# Designing a minibinder against ElaA

A histidine on a helix of ElaA, a protein from Actinomycetota, sat in the middle of our site, facing the strands of a 94-residue minibinder.

The target sequence: MVDPLHAAPPLGSGAAAARERRRPAAGGSRTIHRMVEVHQAGFAQLDPHTLYEVLRLRAEVFVVEQDCPYQDLDNRDVEPTALHVWSTGDGALLGYLRVLEEPDGTARIGRVVVRGAARGTGVVQRLMHAALAHIGARPSVLAAQAHLERFYARFGYRACGPGFDEDGIPHLPMRRDAD

The starting binder: MAEEFDEEVANEVLREVDELAKKAGAFIMKFDFDEEFELPGSSRVIVFPNGSFVVVEVQPNGKLSMYSESGFNKLGPFTKEEVIEKLKEAIEAQ

Co-folded model of the target and the binder:
């Protein structure tokens, strides 16, 4: 295998299949008495420990787990209008997403990650609800990994262009129109 | 169609939720059960004028859940009466 900067094709269906099979095998997702919280902040309001844990999770999932090295820190985390949204369970980080504002006022959701043990437990659904609450009536876009198209369709996103590869992983641009 | 999700029960609960949120001046996003897109249940994302929000969710098994951006740690299951009471509390906290 060439060095990690090689933009290899997506890993075989194993990685994608594992994500699609994130549904919990145990009844863990039915245990709802845990301290599950959703938080949001602009970059200036993030404390350094939260920022570190968020970036650590993004690197763990995107770079290490998906074996697709790339520059995750794209200088957009620090934009004044960027919103960081994260979920904790009993104090531990479970998942994260980022909402950016594009020049035309369209919101962009990206960097959607969930800790492996928390996948299939509703974390992303809660993060998406918080993101949509922030976005409000504005139109919004995201680039979904192709195997997650139906997941994002639940929130009103529809494909809005041809699929493409990003860092070796197939993606599909999706849009939710203004309310 | 003969799934466990009971649309009439969901509509009854969410109709009252929608009315209360509207009276409170909230922005409401509705995500209704849809077999075609395999949406497993119905939900409402209710955004209050101060920017805070609550989510009310009717799960496929008919169970109700509710949570907010912070300070609400129990996701359910709730009765209809409990959901309405908590929504009124959130409205009054505005």
């Amino acid at each position: 295998m060439v060095d990690p900067l090689h933009a290899a094709p997506p890993l075989g269906s194993g990685a994608a299949a594992a994500r699609e099979r994130r549904r919990p095998a145990a009844g863990g997702s039915r245990t709802i008495h845990r301290m599950v919280e959703v938080h949001q902040a602009g970059f200036a309001q993030l404390d350094p420990h939260t920022l570190y844990e968020v970036l650590r999770l993004r690197a763990e999932v995107f770079v290490v787990e998906q074996d697709c090295p790339y520059q995750d820190l794209d200088n957009r985390d620090v934009e004044p209008t960027a919103l960081h949204v994260w979920s904790t369970g009993d104090g531990a980080l479970l998942g994260y997403l980022r909402v950016l504002e594009e020049p035309d006022g369209t919101a962009r959701i990206g960097r959607v990650v969930v800790r492996g043990a928390a996948r299939g437990t509703g974390v992303v659904q809660r993060l998406m609800h918080a993101a949509l609450a922030h976005i409000g009536a504005r139109p919004s876009v995201l680039a979904a990994q192709a195997h997650l198209e139906r997941f994002y369709a639940r929130f009103g996103y529809r494909a809005c262009g041809p699929g493409f590869d990003e860092d070796g992983i197939p993606h599909l641009p999706m849009r939710r129109d203004a309310d | 169609m003969a799934e466990e999700f009971d649309e009439e029960v969901a509509n009854e609960v969410l109709r009252e939720v929608d009315e209360l949120a509207k009276k409170a001046g909230a922005f409401i996003m509705k995500f209704d059960f849809d077999e075609e897109f395999e949406l497993p249940g119905s939900s409402r994302v209710i955004v209050f004028p101060n920017g805070s929000f609550v989510v009310v969710e009717v799960q496929p098994n008919g169970k109700l859940s509710m949570y907010s951006e912070s300070g609400f740690n129990k996701l359910g299951p709730f009765t209809k009466e409990e959901v309405i009471e908590k929504l009124k509390e959130a409205i009054e906290a505005q």

That histidine was the target's H129, with L132 and A133 offering nonpolar surface beside it and arginines R126, R150 and R154 nearby. Every structure here was predicted, and every effect on binding came from a model's assessment of the interface, not from measurement.

In each round, a script mutated the best design so far, which we'll call the incumbent. Mutated residues always belonged to the binder.

## Round 1: F31N

We began on the first strand, where F31 rested against the target's L132 and F155. With asparagine there, the design underperformed badly in silico and could not be placed reliably. A small amide was probably poor cover for two hydrophobic side chains.

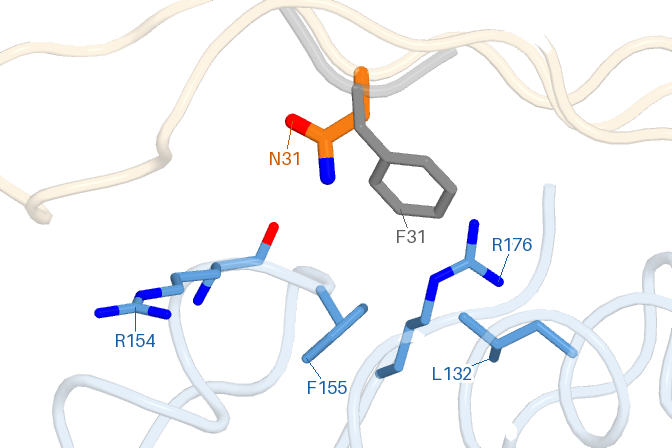
F31N overlaid on the earlier pose, with the old side chain gray, the new one orange, and target L132, R154 and F155 blue. In every panel, a dashed line is a polar contact in that particular model; only those that persist from model to model count as bonds in the text.

## Round 2: F37W, V47Y, N73M

Binder F37 grazed target R150, while V47 lay against target A133 and N73 against target M35. The triple mutant was far inferior by the score, and its position was uncertain. Tyrosine may have been too bulky opposite the alanine, though any of the three could have contributed.

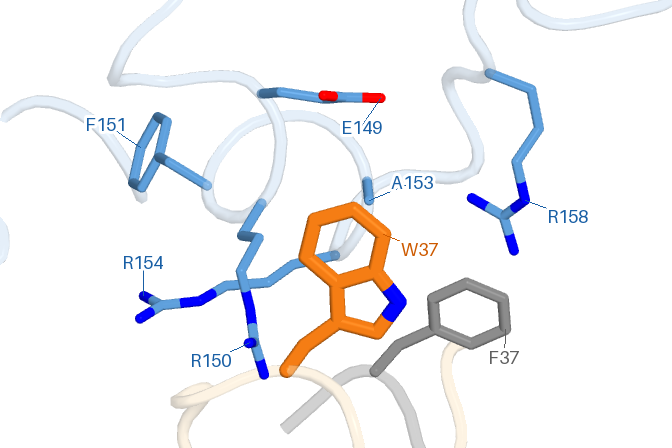
F37W overlaid on the earlier pose, near target R150, F151 and R154.

## Round 3: V55L

On the third strand, V55 touched the target's H129. Leucine, just one carbon larger, underperformed in silico. No dependable arrangement emerged, which suggested that hydrophobicity alone was insufficient: valine's compact, strand-favoring shape may have mattered too.

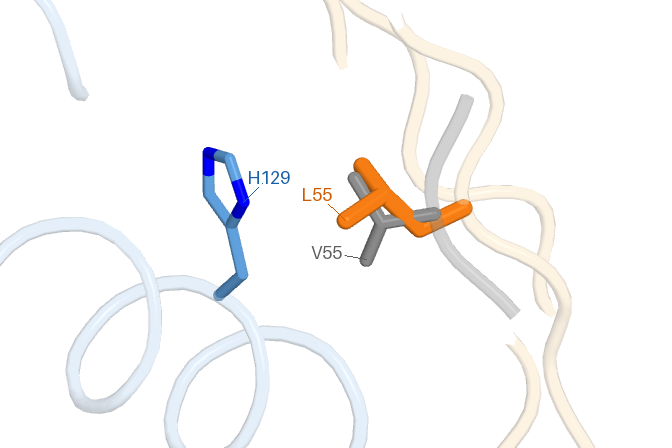
V55L beside target H129.

## Round 4: N73E

Here a negative charge replaced N73, a loop residue lying against target M35. By the score, the variant was about level with the incumbent, which stayed. Glutamate kept the M35 contact, so that contact apparently did not require an amide.

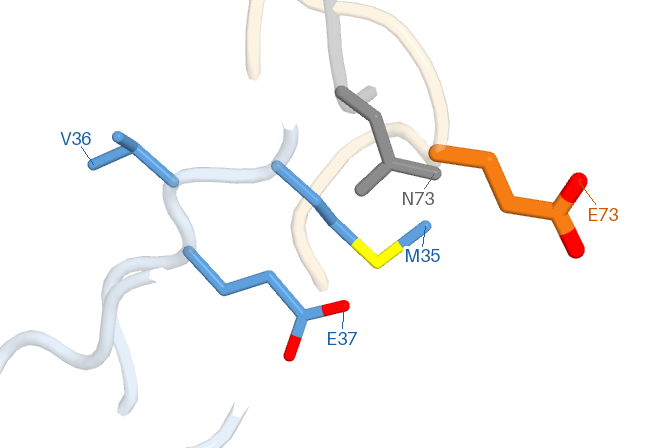
N73E with target M35, V36 and E37.

## Round 5: F31Y

Back at F31, tyrosine added a hydroxyl to the ring that met target L132 and F155. The result was inferior by the score, with no trustworthy placement. Bringing a polar group onto that nonpolar patch may have carried a cost, at least in this background.

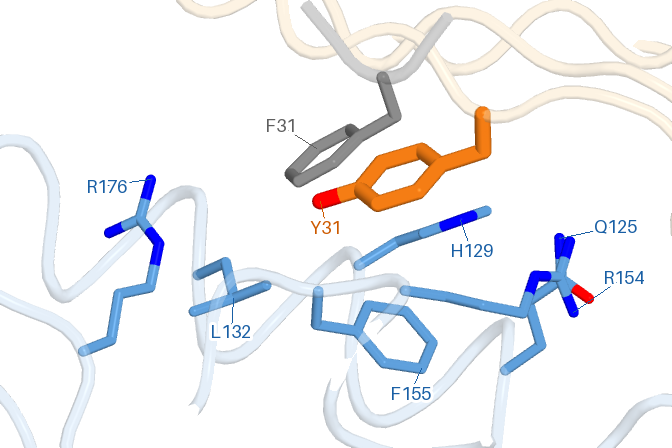
F31Y among target H129, L132, R154 and F155.

## Round 6: F27G, F31Y, E69H

The same tyrosine now came with two companions. Glycine removed the F27 ring that touched target D179, and histidine replaced E69, which skimmed target V38 and Q40. This combination roughly matched the incumbent in silico and was not kept.

Y31 met the target's H129, R154 and F155, and H69 rested on target Q40. G27 had no lasting partner, and binder V45 lost target A133. Perhaps the companions let the sheet adjust around the hydroxyl, but their roles could not be separated.

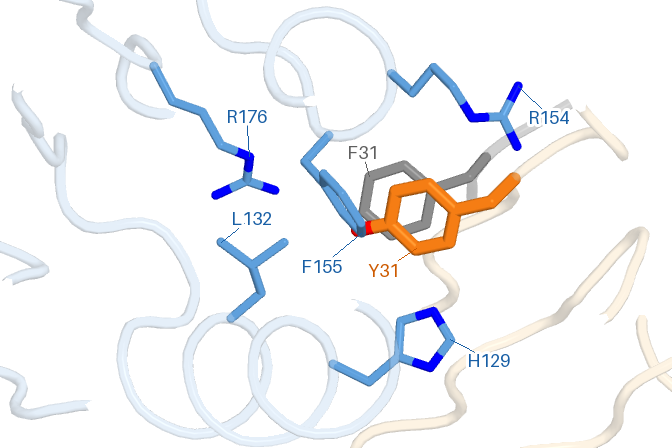
F31Y with target H129, L132, R154, F155 and R176.

## Round 7: K74R

Loop residue K74 had no consistent contact with the target, and arginine preserved its charge. The score was essentially unchanged, so the incumbent remained. R74 brushed target V36, and binder D34 gained a salt bridge to target R150. That pairing brought no evident benefit, possibly because water competes well for surface charges.

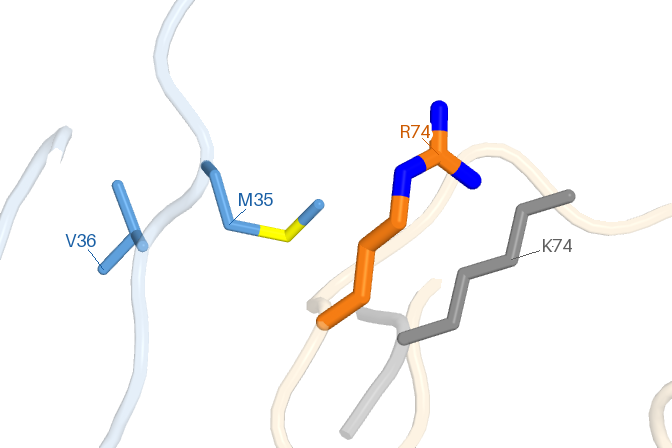
K74R near target M35 and V36, with the old binder overlaid on the new pose.

## Round 8: V55Q

Glutamine took the place of the valine facing target H129. The design underperformed by a wide margin in silico and found no convincing position. Together with leucine, this suggested that extra length was unwelcome here, and length with polarity even more so.

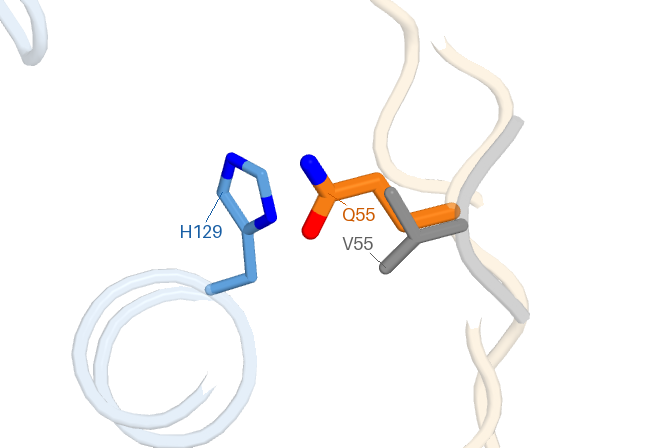
V55Q overlaid on the earlier pose, beside target H129.

## Round 9: V45T, K63S, Y67D

V45 touched target H129 and A133, and K63 had no regular partner. Y67 leaned on target R126 while hydrogen-bonding to H129. Mutating all three left the design greatly inferior by the score, without reliable contacts to inspect. Losing an aromatic ring while making a valine site polar plausibly eroded the binder's nonpolar face.

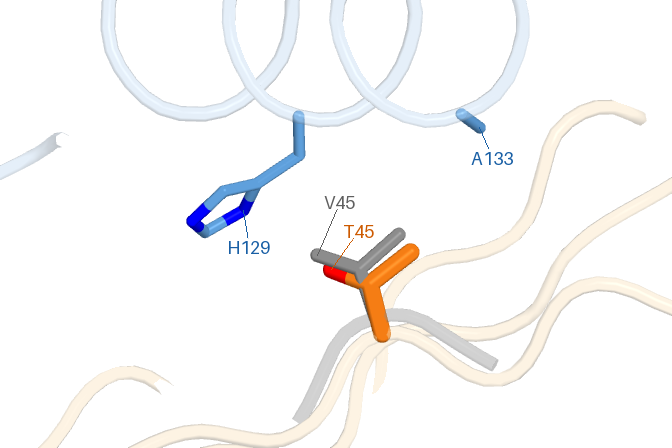
V45T overlaid on the earlier pose, with target H129 and A133.

## Round 10: F37I, S70L, N73R

These mutations all fell in loops: F37 lightly touched target R150, S70 had no stable contact, and N73 met target M35. In silico, the variant underperformed. Its placement was unresolved, and the sparse original contacts did not explain the loss.

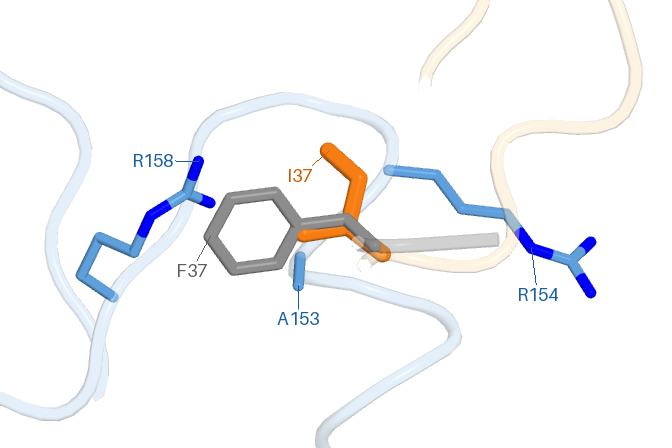
F37I overlaid on the earlier pose, near target A153, R154 and R158.

## Round 11: M29L, V55T, L75F

M29, on the first strand, lay against target L132, and V55 against target H129, while loop residue L75 had no persistent contact. This trio proved inferior by the score and gave no clear binding geometry. Threonine kept valine's shape but added polarity, one possible cause; leucine's branching at position 29 was another.

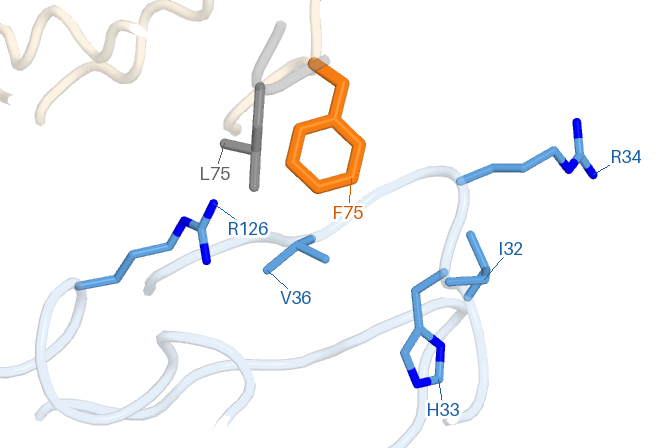
L75F with target H33, R34, V36 and R126.

## Round 12: M29E, E38T, Y67N

This round changed M29, the partner of target L132, and Y67, the partner of target R126 and H129, along with the unengaged E38. The mutant heavily underperformed in silico, and the model could not settle its position. A charge facing leucine and the loss of the ring were both likely liabilities.

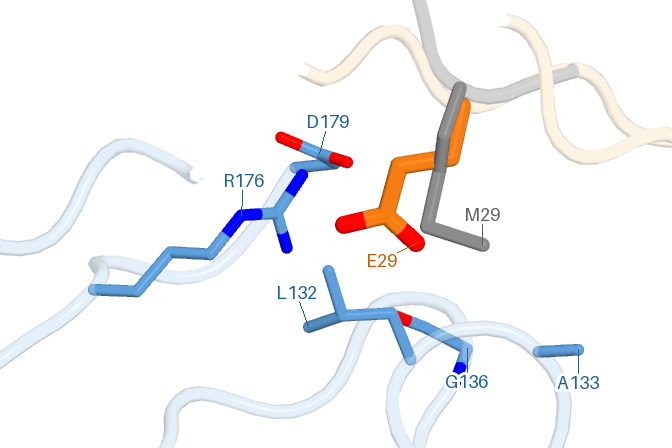
M29E overlaid on the earlier pose, near target L132, A133 and D179.

## Round 13: M29L, E36R, F72W

Leucine again replaced the methionine on target L132. In the loops, E36 had only glanced off target R150, and F72 off target V36. By the score the design was inferior, with no secure placement. Arginine might have repelled R150, although the other mutations remained suspects.

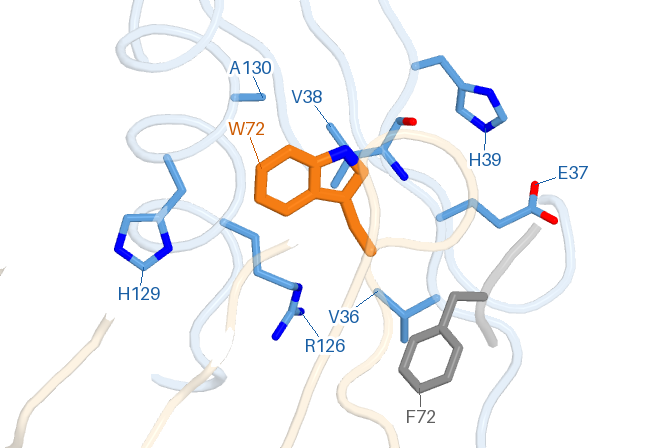
F72W overlaid on the earlier pose, near target V36, V38 and R126.

## Round 14: P40Q, V47Y, N73L

Loop residue P40 made no sustained contact, V47 faced target A133, and N73 touched target M35. The variant underperformed sharply in silico, leaving its contacts uncertain. Both designs carrying V47Y had now fared very poorly, consistent with crowding at A133, though both also put a hydrophobic residue at position 73.

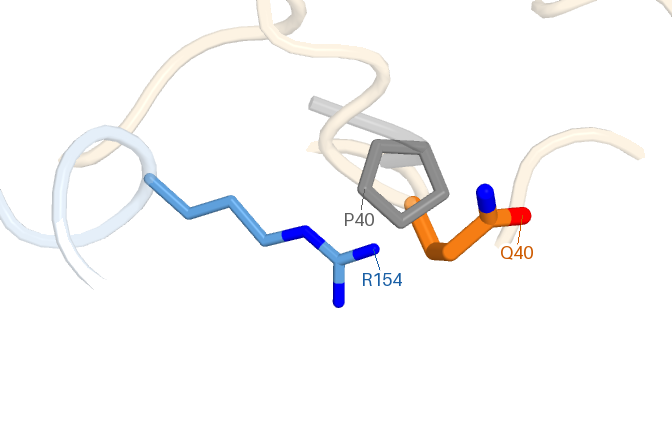
P40Q overlaid on the earlier pose, near target R154.

## Round 15: L39I, K63E, Y67F

Loop residue L39 rested on target R154, and K63 lacked a steady partner. At Y67, phenylalanine kept the ring that met target R126 but removed the hydroxyl, and with it the hydrogen bond to target H129. This design was far superior by the score and became the incumbent, carrying all three mutations forward.

I39 still touched R154, and E63 remained unengaged. F67 lay against target V38 and R126, and binder L75 also reached R126. A purely nonpolar ring may have fitted better, and the charge reversal may have suited an arginine-rich site from a distance. No mutation could claim the gain alone.

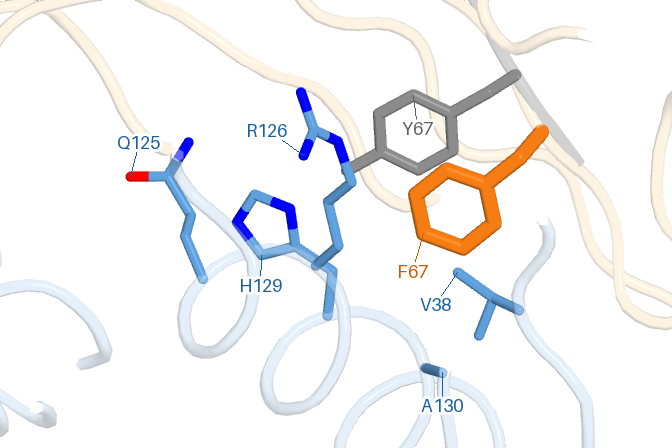
Y67F among target V38, R126, H129 and A130.

## Round 16: M29L, N61G, E63L

In the new incumbent, M29 contacted target L132, while neither N61 nor E63 held on to the target. The mutant was much inferior by the score and lacked a credible placement. Every design containing M29L had lost ground, hinting that flexible methionine suited L132, but that mutation was never tested alone.

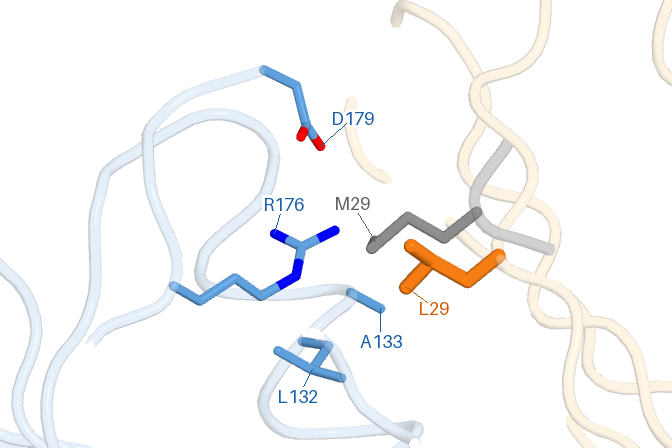
M29L with target L132, A133, R176 and D179.

## Round 17: L75E

In the incumbent, L75 lay against target V36 and R126. Glutamate in its place strongly outperformed leucine in silico and was kept.

E75 rested on target M35, and the binder shifted. Its F33 gained contacts with target H129, R154 and F155, while its I39 left R154. Since E75 showed no salt bridge, the benefit probably came through repositioning, which brought another aromatic ring to the central histidine.

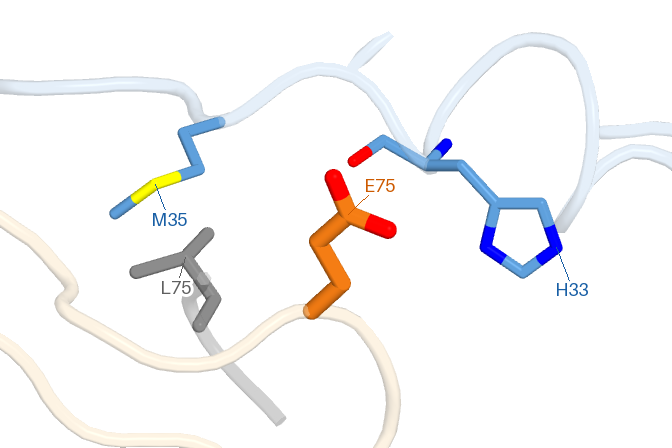
L75E near target H33 and M35, with the old binder overlaid on the new pose.

## The resulting design

The best design overall came from round 17 and carried L39I, K63E, Y67F and L75E. It was far superior to the start by the score, with a confidently predicted interface.

Its sequence: MAEEFDEEVANEVLREVDELAKKAGAFIMKFDFDEEFEIPGSSRVIVFPNGSFVVVEVQPNGELSMFSESGFNKEGPFTKEEVIEKLKEAIEAQ

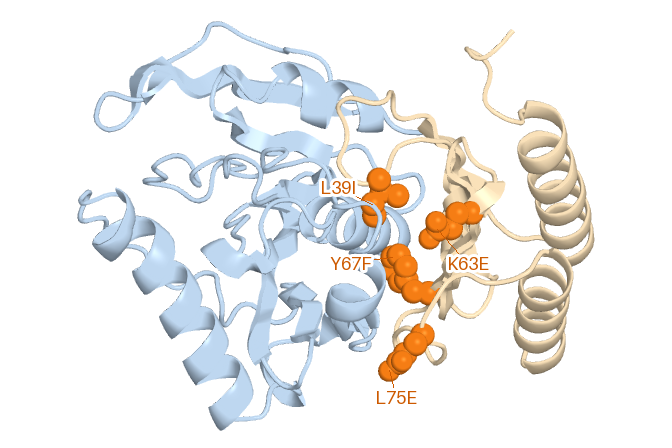
The whole final complex, with the target pale blue, the binder pale orange, and side chains differing from the start as orange spheres.

## What this target wanted

The predictions favored a nonpolar sheet laid over the target's H129 helix. Compact valines at binder positions 45, 47 and 55 covered H129 and A133, supported by binder F53. The binder's M29, F31 and F33 covered the patch formed by target H129, L132 and F155, and its F67 put a ring against target V38 and R126.

Around that core, the final model favored acidic side chains: binder D34, E36 and E57 formed salt bridges with target R154, R150 and R126, respectively. Binder E38 hydrogen-bonded to the target backbone from G120 to G122, with binder I39 packed alongside. These roles were modelled but not individually tested, whereas the preference for glutamate over leucine at position 75 came from a single mutation.

The predictions argued against a small polar residue at binder position 31 and longer side chains at 55. More tentatively, because the mutations came in groups, they discouraged bulk at 47, replacing methionine at 29, and losing the ring at 67. Overall, they favored a snug, hydrophobic center with negative charge around its rim.